Target, a putative pyridoxamine 5'-phosphate oxidase-related protein: MITAMTVALPETARNLIDNPTYVVLTTINQDGTPQSTPIWVKRDGEDVLFSTVRGRQKTRNMERDARVSICGYDPAQPYSYFTVEGTVDLRDDEGDLISELSFKYANEPWTADGPDVVRVVCRLTPTHVISR

Starting minibinder: SEEEERARRLHADFVRSRRERLEAEGLPPDSDTLSAEEVALAAAVMNYMLLNKAFANEVKGDFFPFL

The two are predicted to dock like this:
């Protein structure tokens, strides 16, 4: 089996991802069209983590087709940006990633989930990165 | 400020567009779908939310379905 080459995050992309930056996730619908939504991200080594909920369209898309991209820039430095393409692995969240992200972006815990929500950790392994 | 006034206008456009579209498509209000225009509106509003905490606290709930 041949796997796609994974890539390290360049320092500029690493810095942008470590700060609260605006990020749009694009997933692939069943008919091949893109679905884009805003998300929160954090870095784990060379991987990018984000949170979702079982049953969302983006979650069903990623379960079927692991190819995704994310794009963002720092509003305080608007000419600095990144794009990361890669594949995602989904696992039920045994921690509290959404609260970690909420603290990063909004400095408060996440309390908006209803009782039936099943949170999922999405681990994006980069295969192509552009940053400035 | 002009930036805050613009962000408020774009936020109102986002909420209206999404509400009207979800109703027309028969989808619940917490659906995670967005039209291309709605993605652009959300991007502009969420970008400004990172710069203005008071504004962000006022509007953040409208973006919870995507987080």
């Amino acid at each position: 089996m041949i796997t796609a080459m994974t890539v390290a995050l360049p320092e500029t992309a690493r810095n942008l991802i470590d700060n609260p930056t605006y990020v749009v996730l694009t997933t692939i619908n069943q008919d091949g069209t893109p679905q884009s939504t805003p998300i929160w991200v954090k870095r784990d080594g060379e991987d990018v983590l984000f949170s979702t909920v079982r049953g969302r369209q983006k979650t069903r898309n990623m379960e079927r087709d692991a190819r995704v991209s994310i794009c963002g820039y720092d509003p305080a430095q608007p000419y600095s940006y990144f794009t990361v393409e890669g594949t995602v692995d989904l696992r039920d969240d045994e921690g509290d990633l959404i609260s970690e992200l909420s603290f990063k972006y909004a400095n408060e815990p996440w309390t908006a989930d209803g009782p039936d929500v099943v949170r999922v950790v999405c681990r994006l392994t980069p295969t192509h990165v552009i940053s400035r | 400020s002009e930036e805050e006034e613009r962000a408020r206008r774009l936020h109102a456009d986002f909420v209206r567009s999404r509400r009207e579209r979800l109703e027309a498509e028969g989808l619940p209000p917490d659906s995670d779908t967005l039209s291309a225009e709605e993605v652009a509106l959300a991007a502009a509003v969420m970008n400004y939310m990172l710069l203005n905490k008071a504004f962000a606290n006022e509007v953040k709930g409208d973006f919870f379905p995507f987080l």

All structures and changes in binding were computed, not measured.

## Trial 1: L67S

The binder's C-terminal L67 packed against target I39, W40 and W110, and its backbone hydrogen-bonded to target R56 and R119. With serine there, predicted affinity decreased sharply. No reliable pose emerged, but a small polar group probably could not replace leucine against this hydrophobic patch.

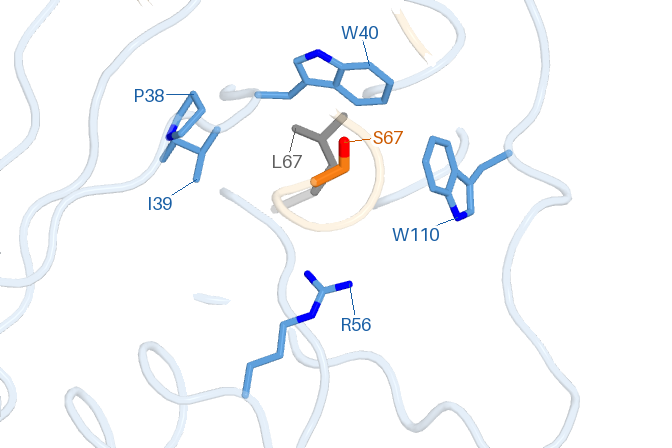
L67S, with the old side chain gray, the new one orange, and target P38, I39, W40, R56 and W110 blue. Only one of the repeated predictions is pictured each time, with dashes for its possible hydrogen bonds; the discussion ignores those that don't recur across predictions.

## Trial 2: L34I

Binder loop residue L34, which rested on target T37, became isoleucine. Predicted binding was weaker. I34 touched target T37 and P38, but binder D32 lost hydrogen bonds to target Q35 and the K58 backbone. Branching at the β-carbon may have shifted the loop.

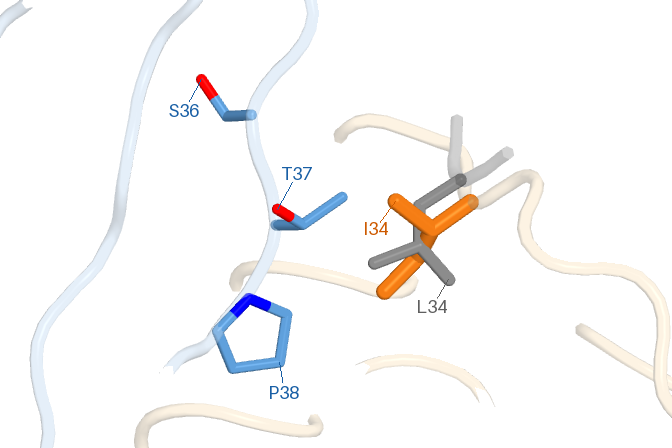
L34I beside target S36, T37 and P38.

## Trial 3: L34Y and P65Q

Tyrosine replaced binder L34, next to target T37, and glutamine replaced P65 in helix 3, whose backbone hydrogen-bonded to target R56. The calculation strongly disfavored the pair. The binder could not be placed with confidence, and neither the added ring nor the lost proline could be blamed alone.

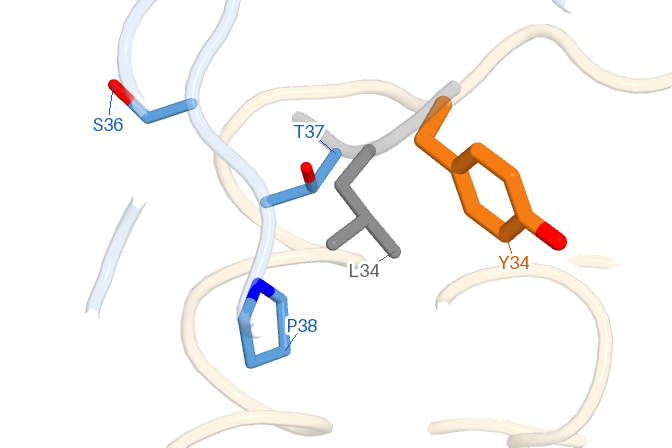
L34Y with target S36, T37 and P38.

## Trial 4: L67K

Binder L67, lying against target I39, W40 and W110, was changed to lysine. The modelled interface deteriorated greatly. K67 kept the tryptophan contacts and backbone hydrogen bonds but left I39. Its positive charge was probably unwelcome in a hydrophobic site bordered by arginines.

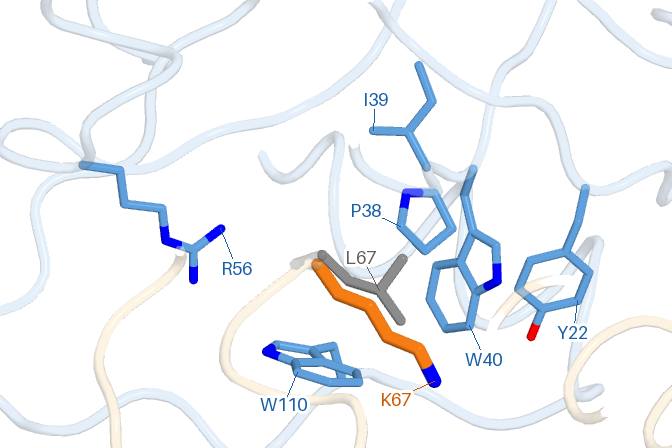
L67K among target Y22, P38, I39, W40, R56 and W110.

## Trial 5: L34V

This substitution shortened binder L34, the loop's contact with target T37. Predicted binding was much weaker. V34 only grazed target S36 and T37, and binder D32 lost a hydrogen bond to target Q35, although binder F64 gained a backbone bond to target R56. Valine seemed to combine isoleucine's awkward branching with too little reach.

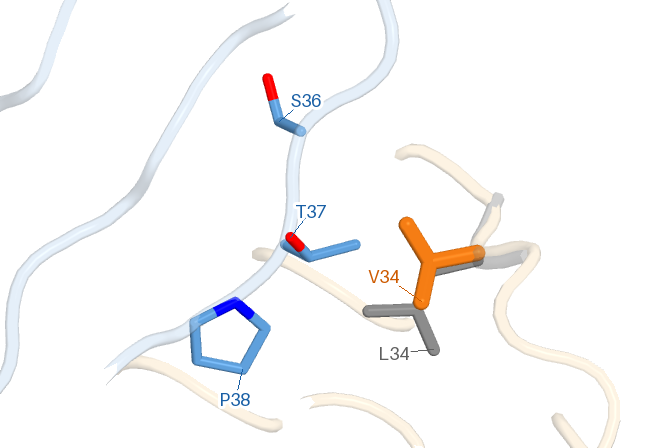
L34V near target S36, T37 and P38.

## Trial 6: L67P

Proline replaced binder L67, which touched target I39, W40 and W110 and bonded through its backbone to R56 and R119. A large decrease in predicted affinity followed. With no trustworthy pose, the cause was uncertain; the ring may have constrained the terminal backbone unfavorably.

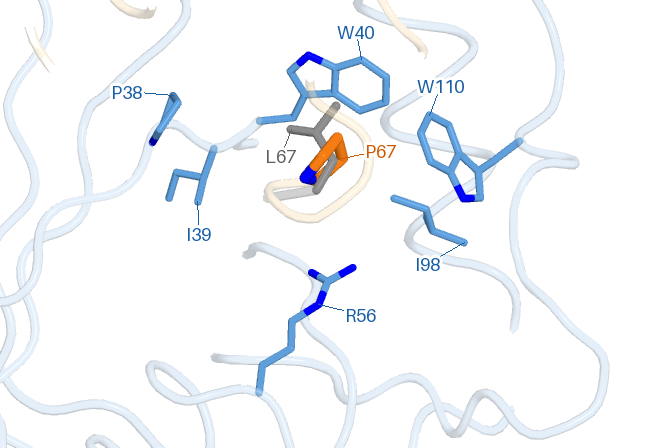
L67P with target P38, I39, W40, R56, I98 and W110.

## Trial 7: L67V

Binder L67, on target I39, W40 and W110, became valine. Predicted affinity was essentially unchanged, and the starting design remained the incumbent. V67 lost I39 but retained the other contacts, just as lysine had. This suggested that a branched, nonpolar side chain mattered more than reaching I39.

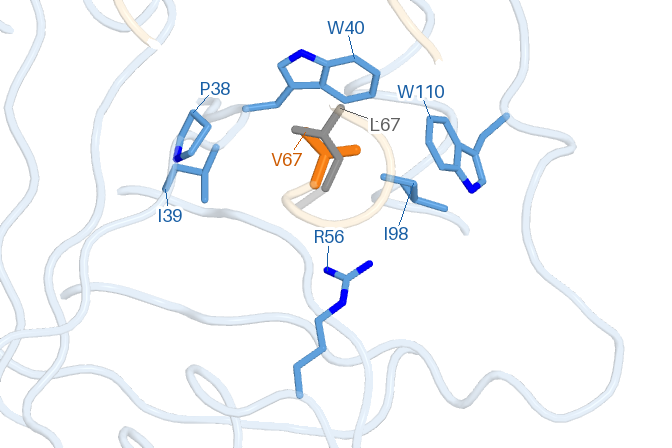
L67V facing target P38, I39, W40, R56, I98 and W110.

## Trial 8: V39L

In binder helix 2, V39 contacted target V24 and S36. On substitution with leucine, predicted affinity increased, and the variant became the incumbent. L39 kept those neighbors and added target T37, so the longer side chain likely covered the strand surface more fully.

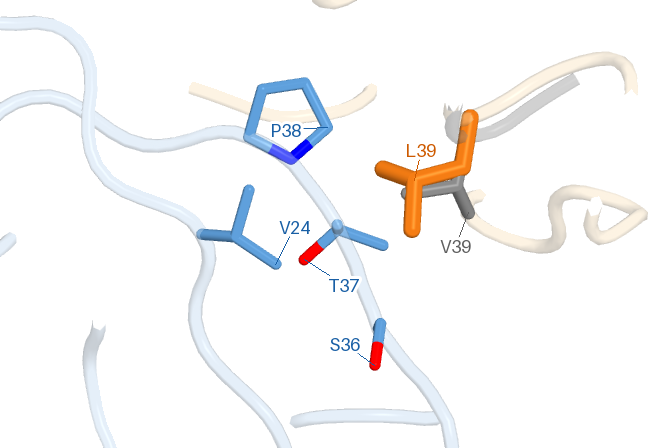
V39L against target V24, S36, T37 and P38.

## Trial 9: D13E and N47Q

Binder D13 in helix 1 had no persistent target contact, while N47 in helix 2 hydrogen-bonded to target Y73 and touched P75. With both lengthened by a methylene, predicted binding was stronger, and both substitutions were carried forward. Q47 kept those interactions and added packing on target Y22 and Y73; E13 stayed out of contact. Q47 was the likelier contributor, though neither was tested alone.

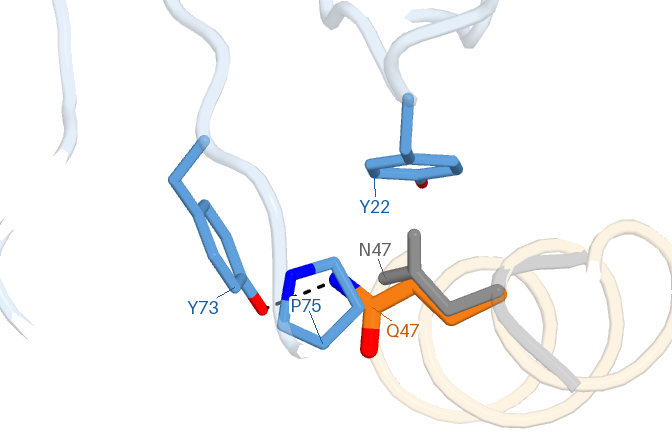
N47Q with target Y22, Y73 and P75.

## Trial 10: L67S

Serine replaced the new incumbent's L67, still seated on target I39, W40 and W110. The modelled interface deteriorated severely. S67 held its backbone bonds but packed only against W110. Binder K53 and F66 also lost hydrogen bonds to target A106 and K58, respectively. Backbone bonding apparently could not compensate for the missing hydrophobic side chain.

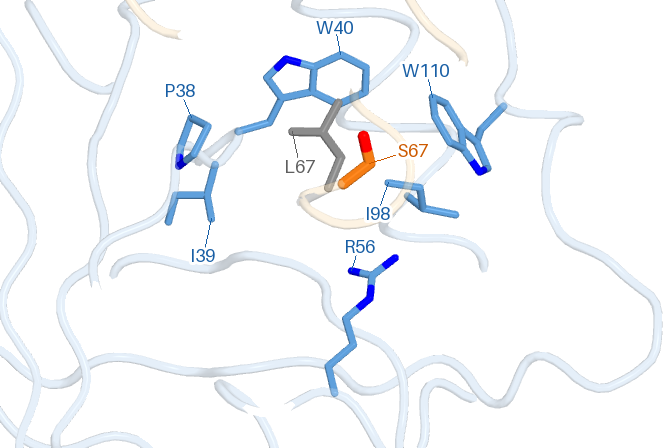
L67S beside target P38, I39, W40, R56, I98 and W110.

## Trial 11: K53Q

Binder K53 in helix 3, hydrogen-bonded to the backbone of target A106, became glutamine. The calculation showed no clear preference, so lysine stayed. Q53 bonded to target N107 instead, and binder K60 traded its salt bridge with target E108 for a hydrogen bond to S102. Packing was gained at binder L50 and N57 and lost at L39, and these changes may have cancelled out.

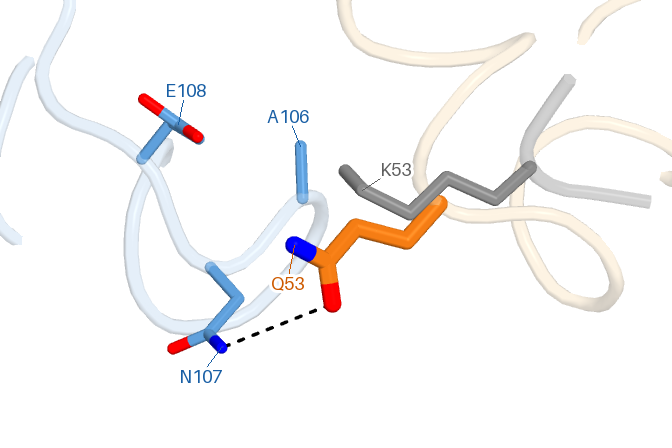
K53Q near target A106, N107 and E108.

## Trial 12: F64Y

Binder F64 in helix 3 lay on target W110 and A112, with a backbone bond to R56. Tyrosine left predicted binding about the same and was not kept. Y64 made the same contacts, its hydroxyl apparently adding nothing useful.

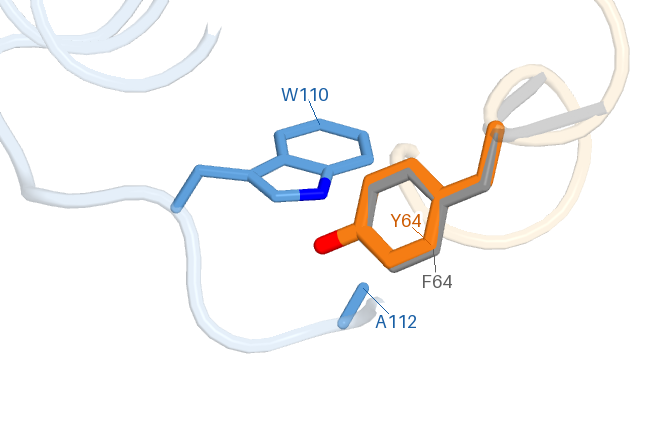
F64Y with target W110 and A112.

## Trial 13: A43L

Leucine replaced binder A43, a helix 2 residue touching target Y22. The substitution was favored by the calculation and joined the incumbent. L43 packed against target V24 instead, while binder L39 lost contact with target S36. The larger side chain plausibly filled space that alanine had left open.

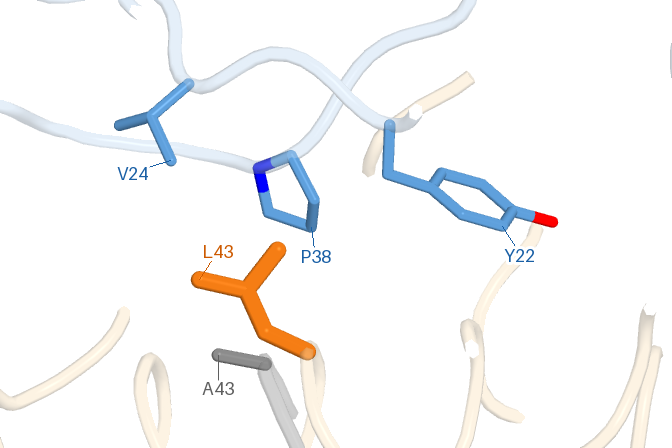
A43L among target Y22, V24 and P38.

## Trial 14: A7I and F64A

Binder A7 in helix 1, without a stable target contact, became isoleucine, and F64, on target W110 and A112, became alanine. Predicted affinity hardly moved, and the incumbent stood. I7 remained off the interface; A64 lost A112 but kept W110 and the backbone bond to target R56. The ring appeared dispensable, unless I7 masked its loss.

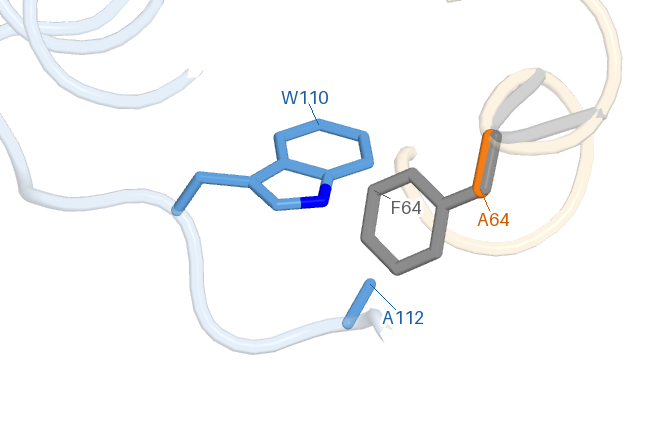
F64A beside target W110 and A112.

## Trial 15: L39A

Binder L39, now packed against target V24 and T37, was trimmed to alanine. This was expected to reduce affinity greatly. A39 merely brushed target S36, and in the binder loop T33 gained contact with target Q57 while D32 lost packing on target K58. Alanine, valine and leucine together suggested that this position rewarded hydrophobic reach.

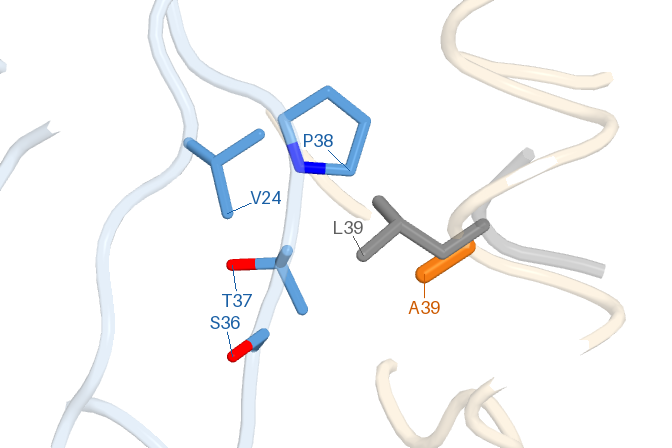
L39A with target V24, S36, T37 and P38.

## Trial 16: R19E and F64A

Glutamate replaced binder R19 in helix 1, which had no lasting target contact, and alanine replaced F64, next to target W110 and A112. Predicted binding was comparable to the incumbent's, and neither substitution was retained. E19 found no partner, while A64 kept target W110 and its backbone bond to R56. A second neutral pairing strengthened the inference that the ring contributed little.

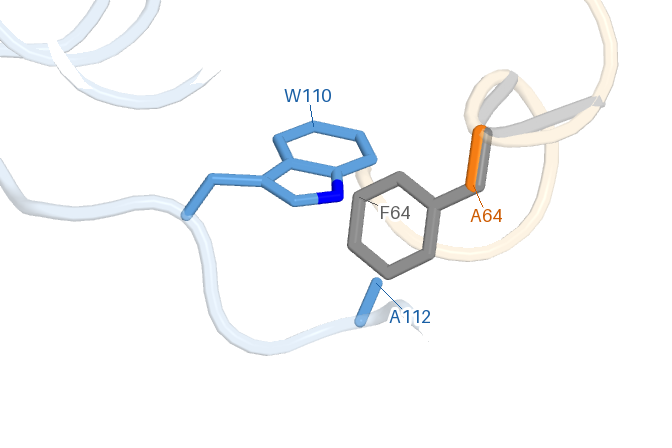
F64A near target W110 and A112.

## Trial 17: D32T

Binder loop residue D32 hydrogen-bonded to target Q35 and the backbone of Q57 and K58, and packed along R56 to K58. With threonine in its place, predicted affinity decreased. T32 retained only hydrogen bonding to Q35 and packing on R56. A hydroxyl probably could not match the carboxylate in accepting bonds from backbone amides at the start of a target helix.

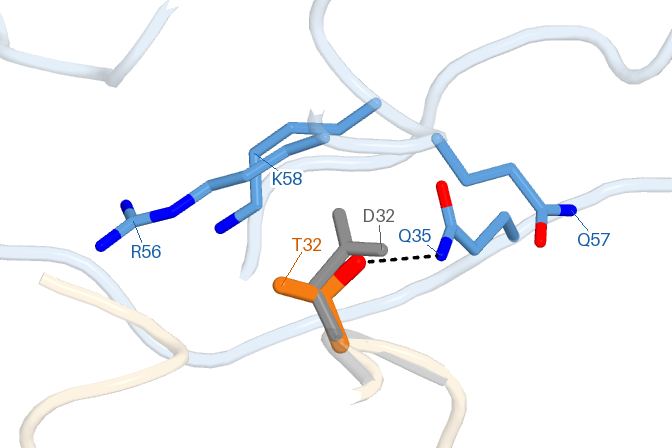
D32T with target Q35, R56, Q57 and K58.

## Final design and target preferences

The last incumbent, from trial 13, carried D13E, V39L, A43L and N47Q, and its predicted binding was far stronger than that of the start.

Final sequence: SEEEERARRLHAEFVRSRRERLEAEGLPPDSDTLSAEELALALAVMQYMLLNKAFANEVKGDFFPFL

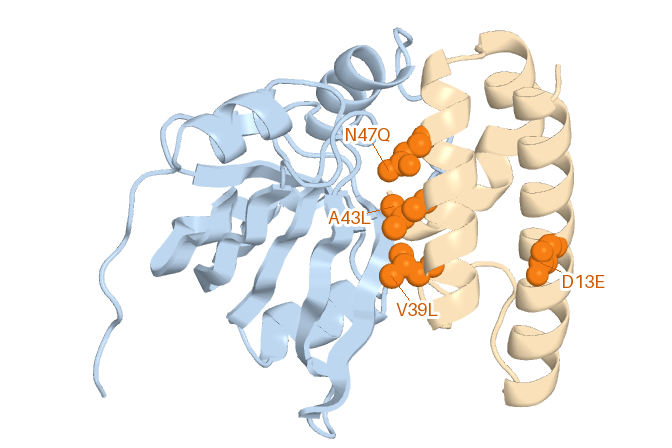
The final complex, with the target pale blue, the binder pale orange and side chains differing from the start as orange spheres.

The predictions favored leucine at binder positions 39 and 43, covering the target strands around V24 and T37. Binder position 34 preferred leucine to β-branched residues, and position 67 needed a branched hydrophobic side chain, leucine or valine, against target W40 and W110. Among polar binder residues, they favored aspartate at 32 and, less certainly, glutamine at 47 beside target Y73. Binder M46, L50 and F66 also packed at the interface but were never varied, while positions 53 and 64 tolerated the substitutions tried. The changes to avoid, by these calculations, were serine, lysine or proline at 67, alanine at 39, isoleucine or valine at 34, threonine at 32, and L34Y combined with P65Q.